Q: What is the target, and where does the binder sit?

A: It is a bacterial toxin of the BrnT family, and a nanobody is modelled against its strands and the adjoining loops and helix. Every structure and binding outcome here is a computer prediction, not a measurement.

Q: The target sequence is: MDFEWDADKAARNLRKHGVAFEDAARVFLDSGRIESYDGRSDYGEDRWATIGQVYATVLYVVYTVRHEDTTRIISARKALHHEQTQYREANA

The starting nanobody is: EVQLVESGGGLVQAGGFLRLSCELRGSTSSTYNVAWFRQAPGKEREFVAGMGKIPSYSEFVKGRFTISRDNAKSTVYLQMSSLKPEDTAIYFCARPREGSGSLPRGSMEYWGRGTQVTVSS

This is the structural model for those sequences.
């Protein structure tokens, strides 16, 4: 699985949310992660969200998948309380 | 060899119900994710519902469709209710590469041949 992202957006995300996209990419190694559909862009590109654990933190990561199975990370943040609960219950 | 076989498509009136089946063949112990996609004429395949760690649904079908799994039969079901003419499409089931938890279309390695669903008004 290959990853890509916009460098300026990654920098803004780190300042705003404290999450580096390099660390967010590790969420895809979590076999217990929850996948959900997040919406569609004006250009028809589907957005996905995943809730998964990286180190000791549960993250909420928004991404797309490019034609050649490249994952583009759009945003990443710590999971909200109810999202963390959802993650734990799905893995109970 | 991995093979996905869809069934259960057909012609139904608006407001009606259908249950699609996706049987996984060529593997004796598959527990990998399966997702349903649909394709209307002239459009790309779009995500409908997926069975990952938990079910996931597109906004277009949320509350109307239910995905479920019967591991004993190696079959994933899509229960479709409150059908609309806009749901008319060829429905495909798909599976990502072994070991992957991904549901997006671009992550799918194996595809069924599809089953036609036609919803008349």
């Amino acid at each position: 699985m290959d990853f890509e992202w916009d460098a300026d957006k990654a920098a803004r995300n780190l300042r705003k949310h404290g999450v580096a996209f390099e660390d967010a990419a590790r969420v895809f190694l979590d076999s217990g992660r929850i996948e959900s559909y997040d919406g569609r862009s004006d250009y028809g590109e589907d957005r996905w969200a995943t809730i998964g654990q990286v180190y000791a933190t549960v993250l909420y990561v928004v991404y797309t998948v490019r034609h050649e199975d490249t994952t583009r990370i759009i945003s990443a943040r710590k999971a909200l309380h109810h999202e963390q609960t959802q993650y734990r219950e799905a893995n109970a | 060899e991995v093979q996905l076989v869809e069934s259960g498509g057909g012609l139904v009136q608006a407001g009606g119900f259908l249950r699609l089946s996706c049987e996984l063949r060529g593997s004796t112990s598959s527990t990998y994710n399966v997702a349903w996609f649909r394709q209307a004429p002239g459009k790309e395949r779009e995500f409908v519902a997926g069975m990952g760690k938990i079910p996931s649904y597109s906004e277009f079908v949320k509350g109307r469709f239910t995905i479920s799994r019967d591991n004993a039969k190696s079959t994933v079901y899509l229960q479709m209710s409150s059908l609309k003419p806009e749901d008319t499409a060829i429905y495909f089931c798909a599976r990502p590469r072994e070991g992957s938890g991904s549901l997006p279309r671009g992550s799918m390695e194996y595809w069924g041949r599809g089953t036609q669903v036609t919803v008349s008004s």

Numbering each chain sequentially, without an antibody scheme, what touches what?

A: The nanobody's framework E46 forms a salt bridge with target R40, and F47 rests against target Y37 and W48. CDR2 meets target G32, I34, Y37 and A90. In CDR3, L103 and P104 cover target E35, W48, Y63 and V65, while S102 and S107 hydrogen-bond to target R33 and D69, respectively.

Q: Each variant carries swaps in the nanobody and is compared with the parent sequence, the best design so far. Y57R+G101F would impair recognition. True?

A: True, predicted recognition is impaired. Y57 only grazes target Y37, and G101 target R33 and E35. With the swaps there is no reliable pose, so contacts cannot explain the loss, and neither swap can be singled out.

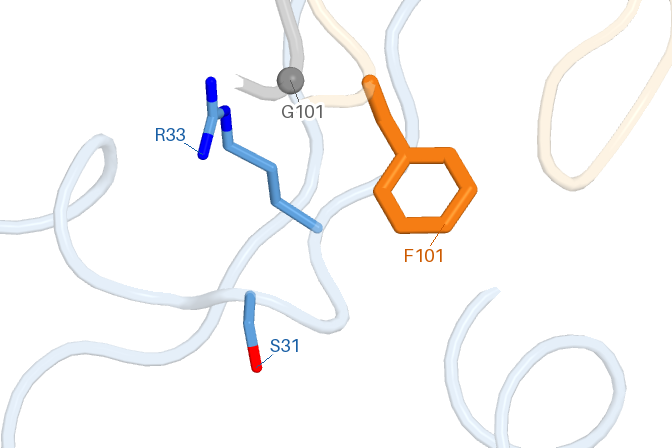
G101F near target S31 and R33, with the old side chain gray, the new one orange and target residues blue. In every panel, a dashed line is a polar contact in that particular model; some don't hold up in repeat predictions, and the text doesn't count them.

Q: Weaker or stronger: the binder with P104I?

A: Predicted weaker. P104 nestles against target W48, Y63 and V65, while the isoleucine variant cannot be placed with confidence. Both residues are nonpolar, so proline's compact ring or its restraint on the backbone may be what counts.

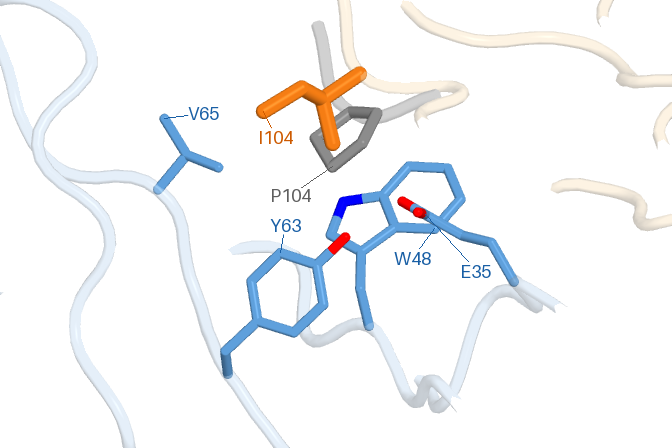
P104I with target E35, W48, Y63 and V65.

Q: Up, down or flat: binding after P104L+G106D?

A: Sharply down in the prediction, with no dependable pose. Leucine replaces the proline on that nonpolar patch, and aspartate puts a negative charge where G106 brushes target V65 and D69. Poor fit or charge repulsion could be responsible.

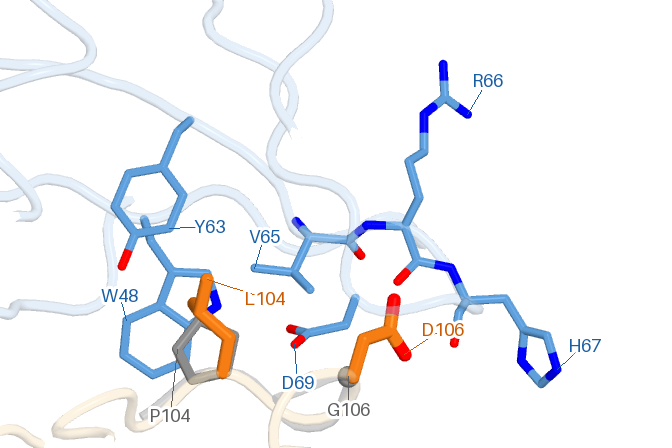
P104L+G106D laid onto the parent's pose, near target W48, Y63, V65 and D69.

Q: Would Y57W+P104I impair recognition?

A: Yes, it is expected to. W57, like the tyrosine, hardly reaches target Y37. I104 keeps proline's contacts with target W48 and V65 but misses Y63, suggesting a poorer fit. A new backbone hydrogen bond from binder L103 to target E35 does not rescue the variant.

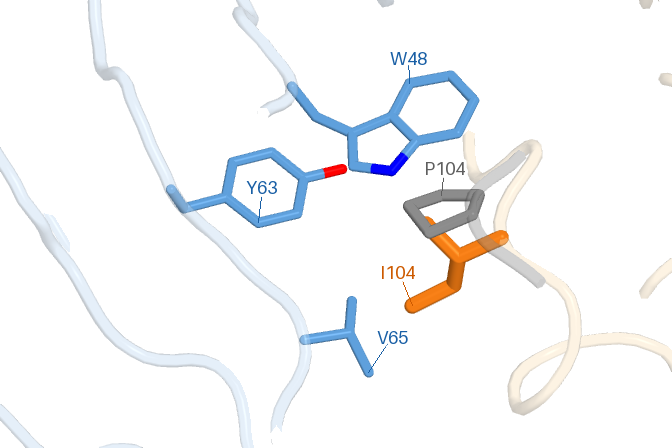
P104I beside target W48, Y63 and V65.

Q: Is the binder weaker or stronger with S56G+P104K?

A: Much weaker, as modelled, and its placement is uncertain. Glycine removes the side chain of S56, a residue that hydrogen-bonds to the backbone of target Y37. Lysine brings charge to proline's nonpolar patch. Either could be costly.

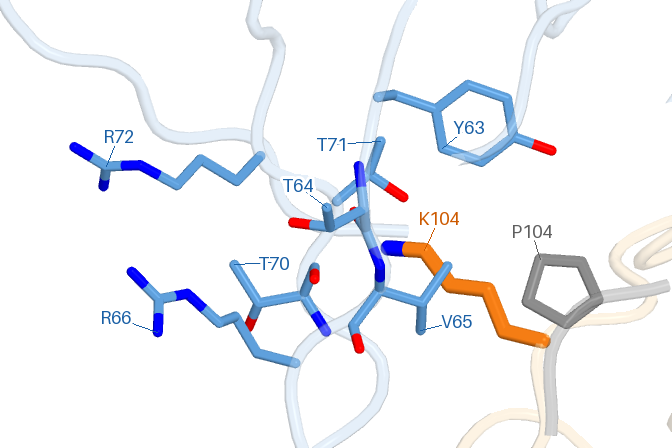
P104K overlaid on the parent's pose, near target Y63, V65 and T71.

Q: Where does binding go after I54Y?

A: Predicted binding goes far down. I54 lies against target I34, a natural pairing of aliphatic side chains. The larger, more polar tyrosine may not fit there, though no trustworthy pose confirms this.

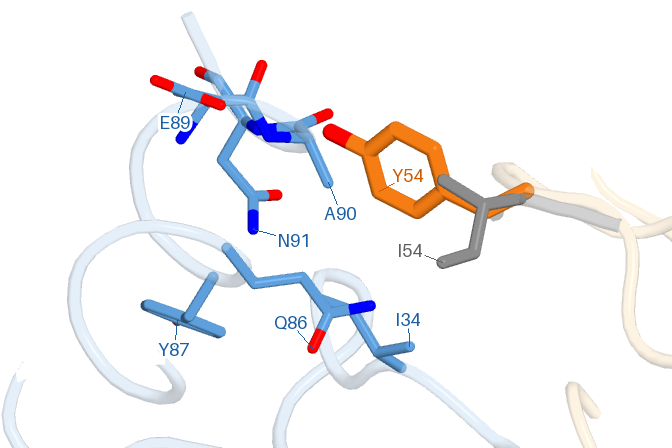
I54Y laid onto the parent's pose, near target I34, Q86, A90 and N91.

Q: S56T would impair recognition. True?

A: Not true; computed recognition improves. Threonine keeps serine's hydrogen bond to the backbone of target Y37 and adds packing against target S36. Its extra methyl group probably fills a little space while the hydroxyl is preserved. S56T joins the parent sequence.

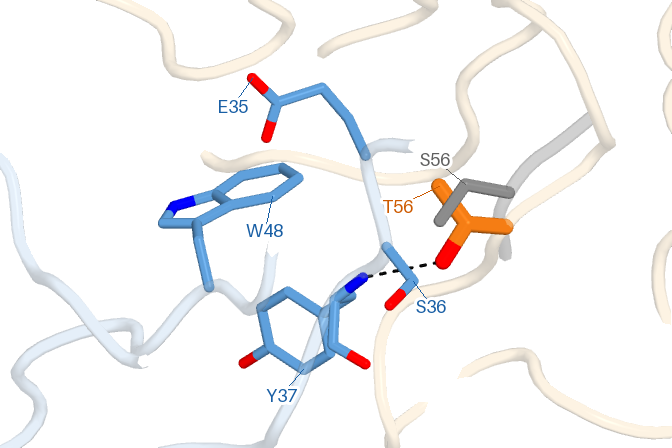
S56T with target E35, S36, Y37 and W48.

Q: Weaker or stronger with S102V+L103V?

A: Far weaker, by prediction, with no settled pose. Valine lacks the hydroxyl of S102, which hydrogen-bonds to target R33, and is shorter than L103, which reaches target E35 and W48. Both losses may matter.

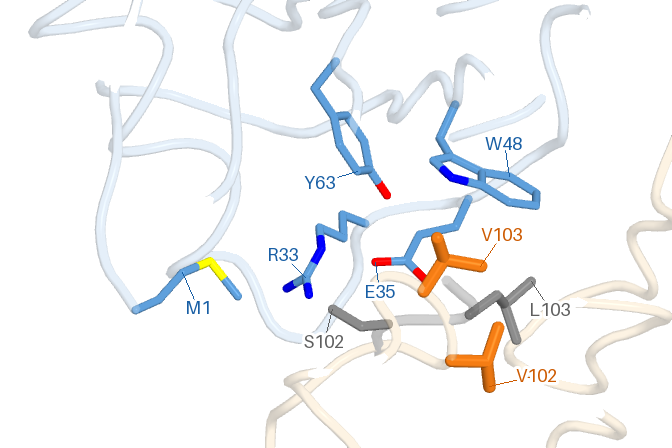
S102V+L103V near target R33, E35 and W48.

Q: Up, down or flat after N33T?

A: Predicted binding is up. Neither asparagine nor threonine at this CDR1 position steadily touches the target, but binder K53 gains contact with target I34. The effect may be indirect, through the positioning of the loops. N33T is carried forward.

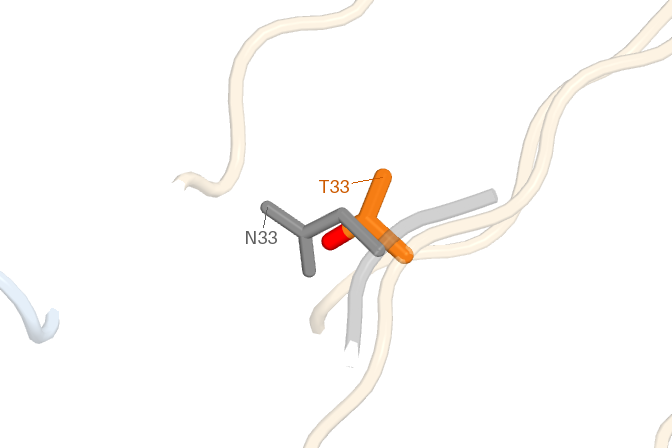
N33T, with no target residue close enough to be drawn.

Q: Would recognition suffer with S58I+L103V?

A: Yes, severely in the prediction. I58 lies against target Y37 just as serine does, while V103 keeps target W48 but loses E35. Both variants containing L103V fare badly, hinting that leucine's reach matters, although neither isolates that swap.

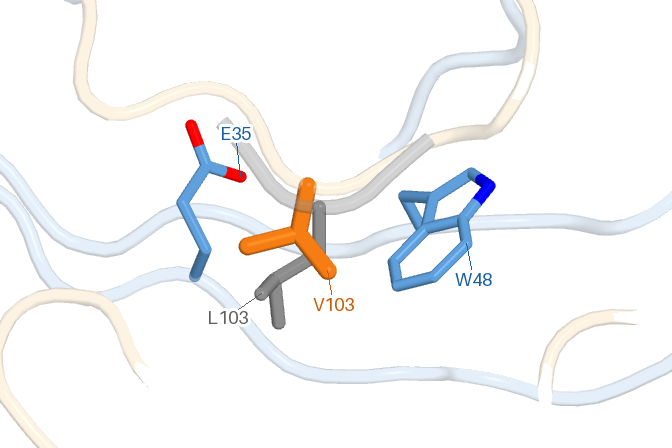
L103V beside target E35 and W48.

Q: Does S107R make the binder weaker or stronger?

A: Much weaker, as computed. In the current parent sequence, S107 no longer holds a steady target contact, and the arginine variant has no reliable pose. Acidic target residues lie nearby, but a positive charge is apparently not enough. The contacts leave the drop unexplained.

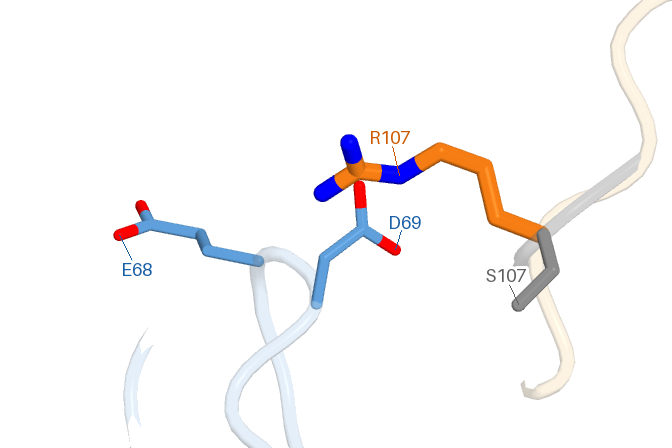
S107R overlaid on the parent's pose, near target E68 and D69.

Q: Is binding up, down or flat with G101K?

A: Down, as modelled. Where glycine skims target R33 and E35, lysine lies along target S31 and R33 and hydrogen-bonds to the S31 backbone. However, binder S102 loses its bond to target R33, K53 loses target I34, and P104 loses target Y63. The local gain seems to unsettle the wider interface.

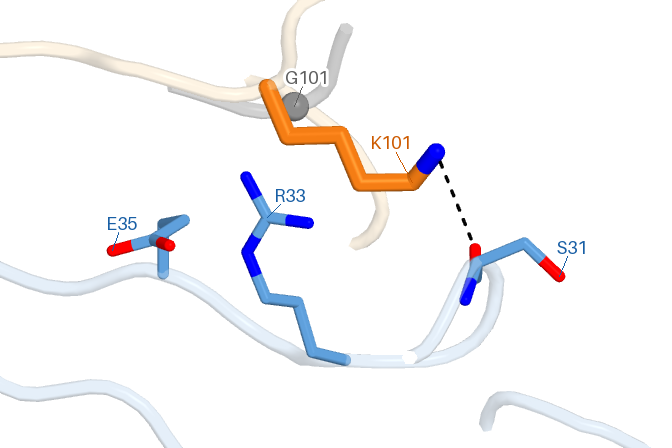
G101K with target S31, R33 and E35.

Q: G106N+S107R would impair recognition. True?

A: Not true; predicted recognition improves, and both swaps enter the parent sequence. G106 scarcely meets target D69, whereas N106 rests on target V65. Unlike the unengaged serine, R107 contacts target M1, V65 and D69, forms a salt bridge with D69, and hydrogen-bonds to its backbone and to target T71. Binder L103 also gains a backbone hydrogen bond to target E35. Since S107R alone does so poorly, N106 may shape the loop so that arginine can reach its partners.

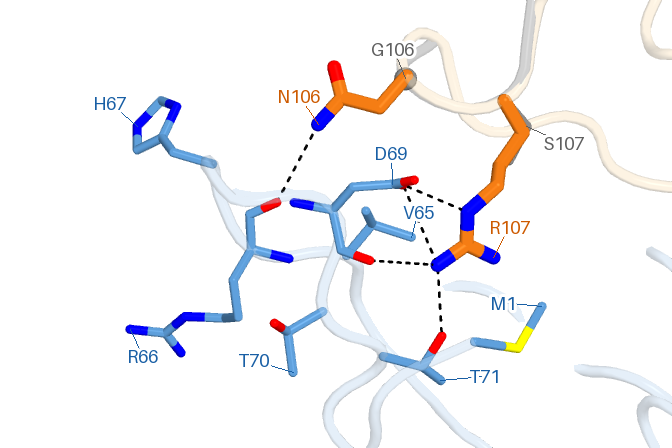
G106N+S107R with target M1, V65, D69 and T71.

Q: Weaker or stronger with N106L?

A: Neither; predicted binding is about the same. Leucine keeps target V65 and extends to R66, H67 and E68, while binder R107 adds hydrogen bonds to the backbones of target E68 and T70. But binder K53 loses target I34, and S102 and L103 lose their hydrogen bonds to target R33 and E35. The changes appear to cancel, and N106 stays.

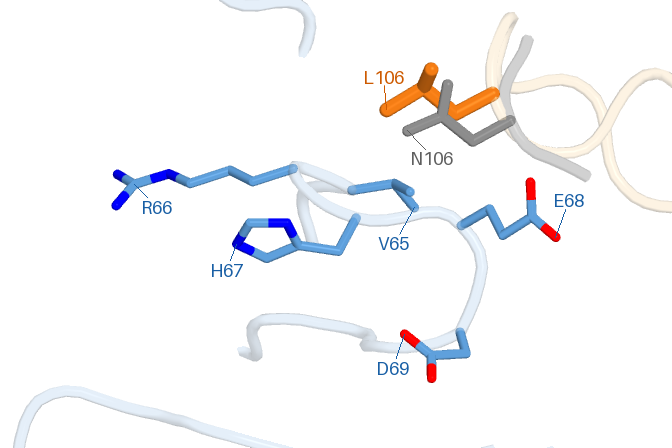
N106L beside target V65, R66, H67 and E68.

Q: Up, down or flat after G101K+N106L?

A: Flat, by prediction, so the parent sequence stands. K101 again engages target S31 and R33, L106 spreads from target V65 to E68, and R107 adds bonds to the target backbone. The hydrogen bonds of binder S102 and L103 disappear, as does P104's contact with target Y63. Again, gains seem to be offset elsewhere.

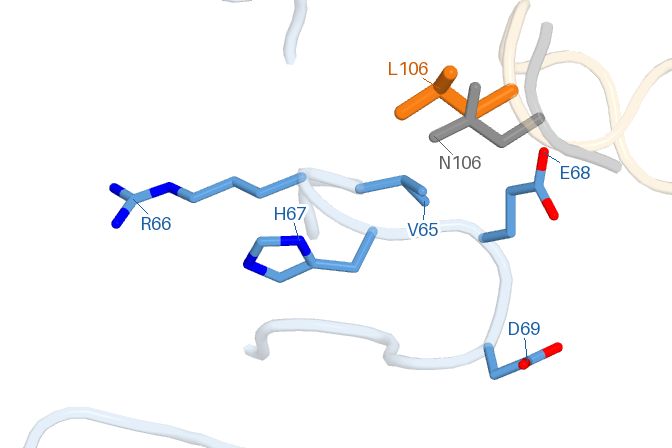
N106L with target V65 through D69.

Q: Would T56M+G99V impair recognition?

A: Yes, the computed loss is large, and no pose is dependable. Methionine replaces the small hydroxyl-bearing T56 beside target S36 and Y37, while valine adds bulk where G99 just brushes target S31. Crowding or a lost hydrogen bond is plausible, but the swaps cannot be separated.

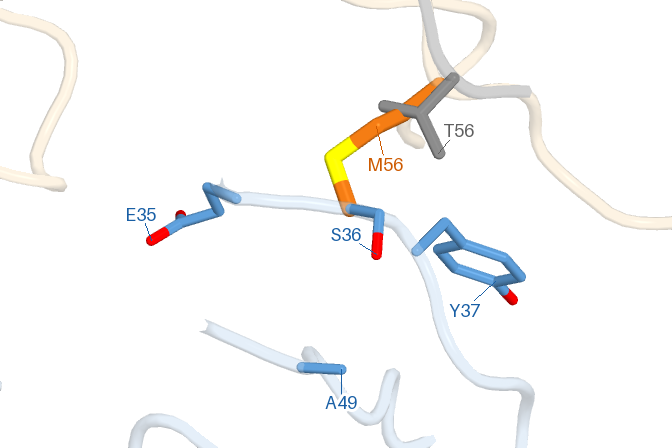
T56M laid onto the parent's pose, near target E35, S36 and Y37.

Q: Which design is best overall?

A: The one carrying N33T+S56T+G106N+S107R. It is predicted to bind far better than the start, with a confidently modelled interface.

Its sequence is: EVQLVESGGGLVQAGGFLRLSCELRGSTSSTYTVAWFRQAPGKEREFVAGMGKIPTYSEFVKGRFTISRDNAKSTVYLQMSSLKPEDTAIYFCARPREGSGSLPRNRMEYWGRGTQVTVSS

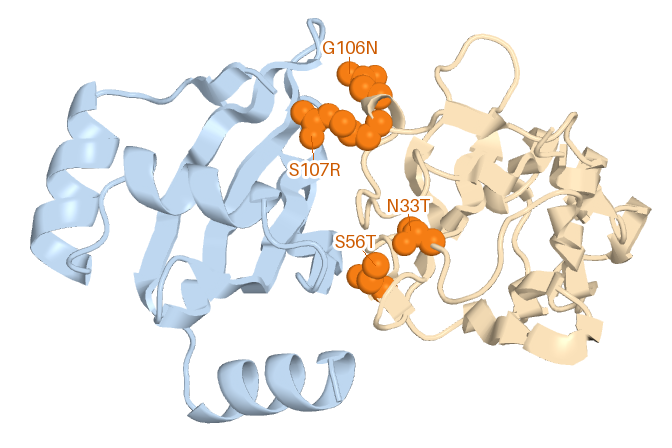
The whole final complex, with the target pale blue, the binder pale orange and side chains that differ from the start as orange spheres.

Q: What does this target want from a binder?

A: The predictions favor a closely fitted nonpolar core: aromatic F47 on target Y37 and W48, aliphatic I54 on target I34, leucine's reach at 103 toward target E35 and W48, and proline at 104 on target W48, Y63 and V65.

Around that core, they favor acidic E46 opposite target R40, a small hydrogen-bonding residue at 102 for target R33, and threonine at 56 beside target S36 and Y37. Arginine at 107 suits target D69 when binder position 106 holds asparagine or leucine in place of glycine. Threonine at binder position 33 helps without steady contact.

They disfavor replacing P104, putting tyrosine at 54 and introducing R107 alone. Shortening L103 and removing the hydroxyl at 56 also look risky, though both appear only alongside other swaps. Larger side chains at 101 bring no predicted gain, and new contacts should always be weighed against those they displace.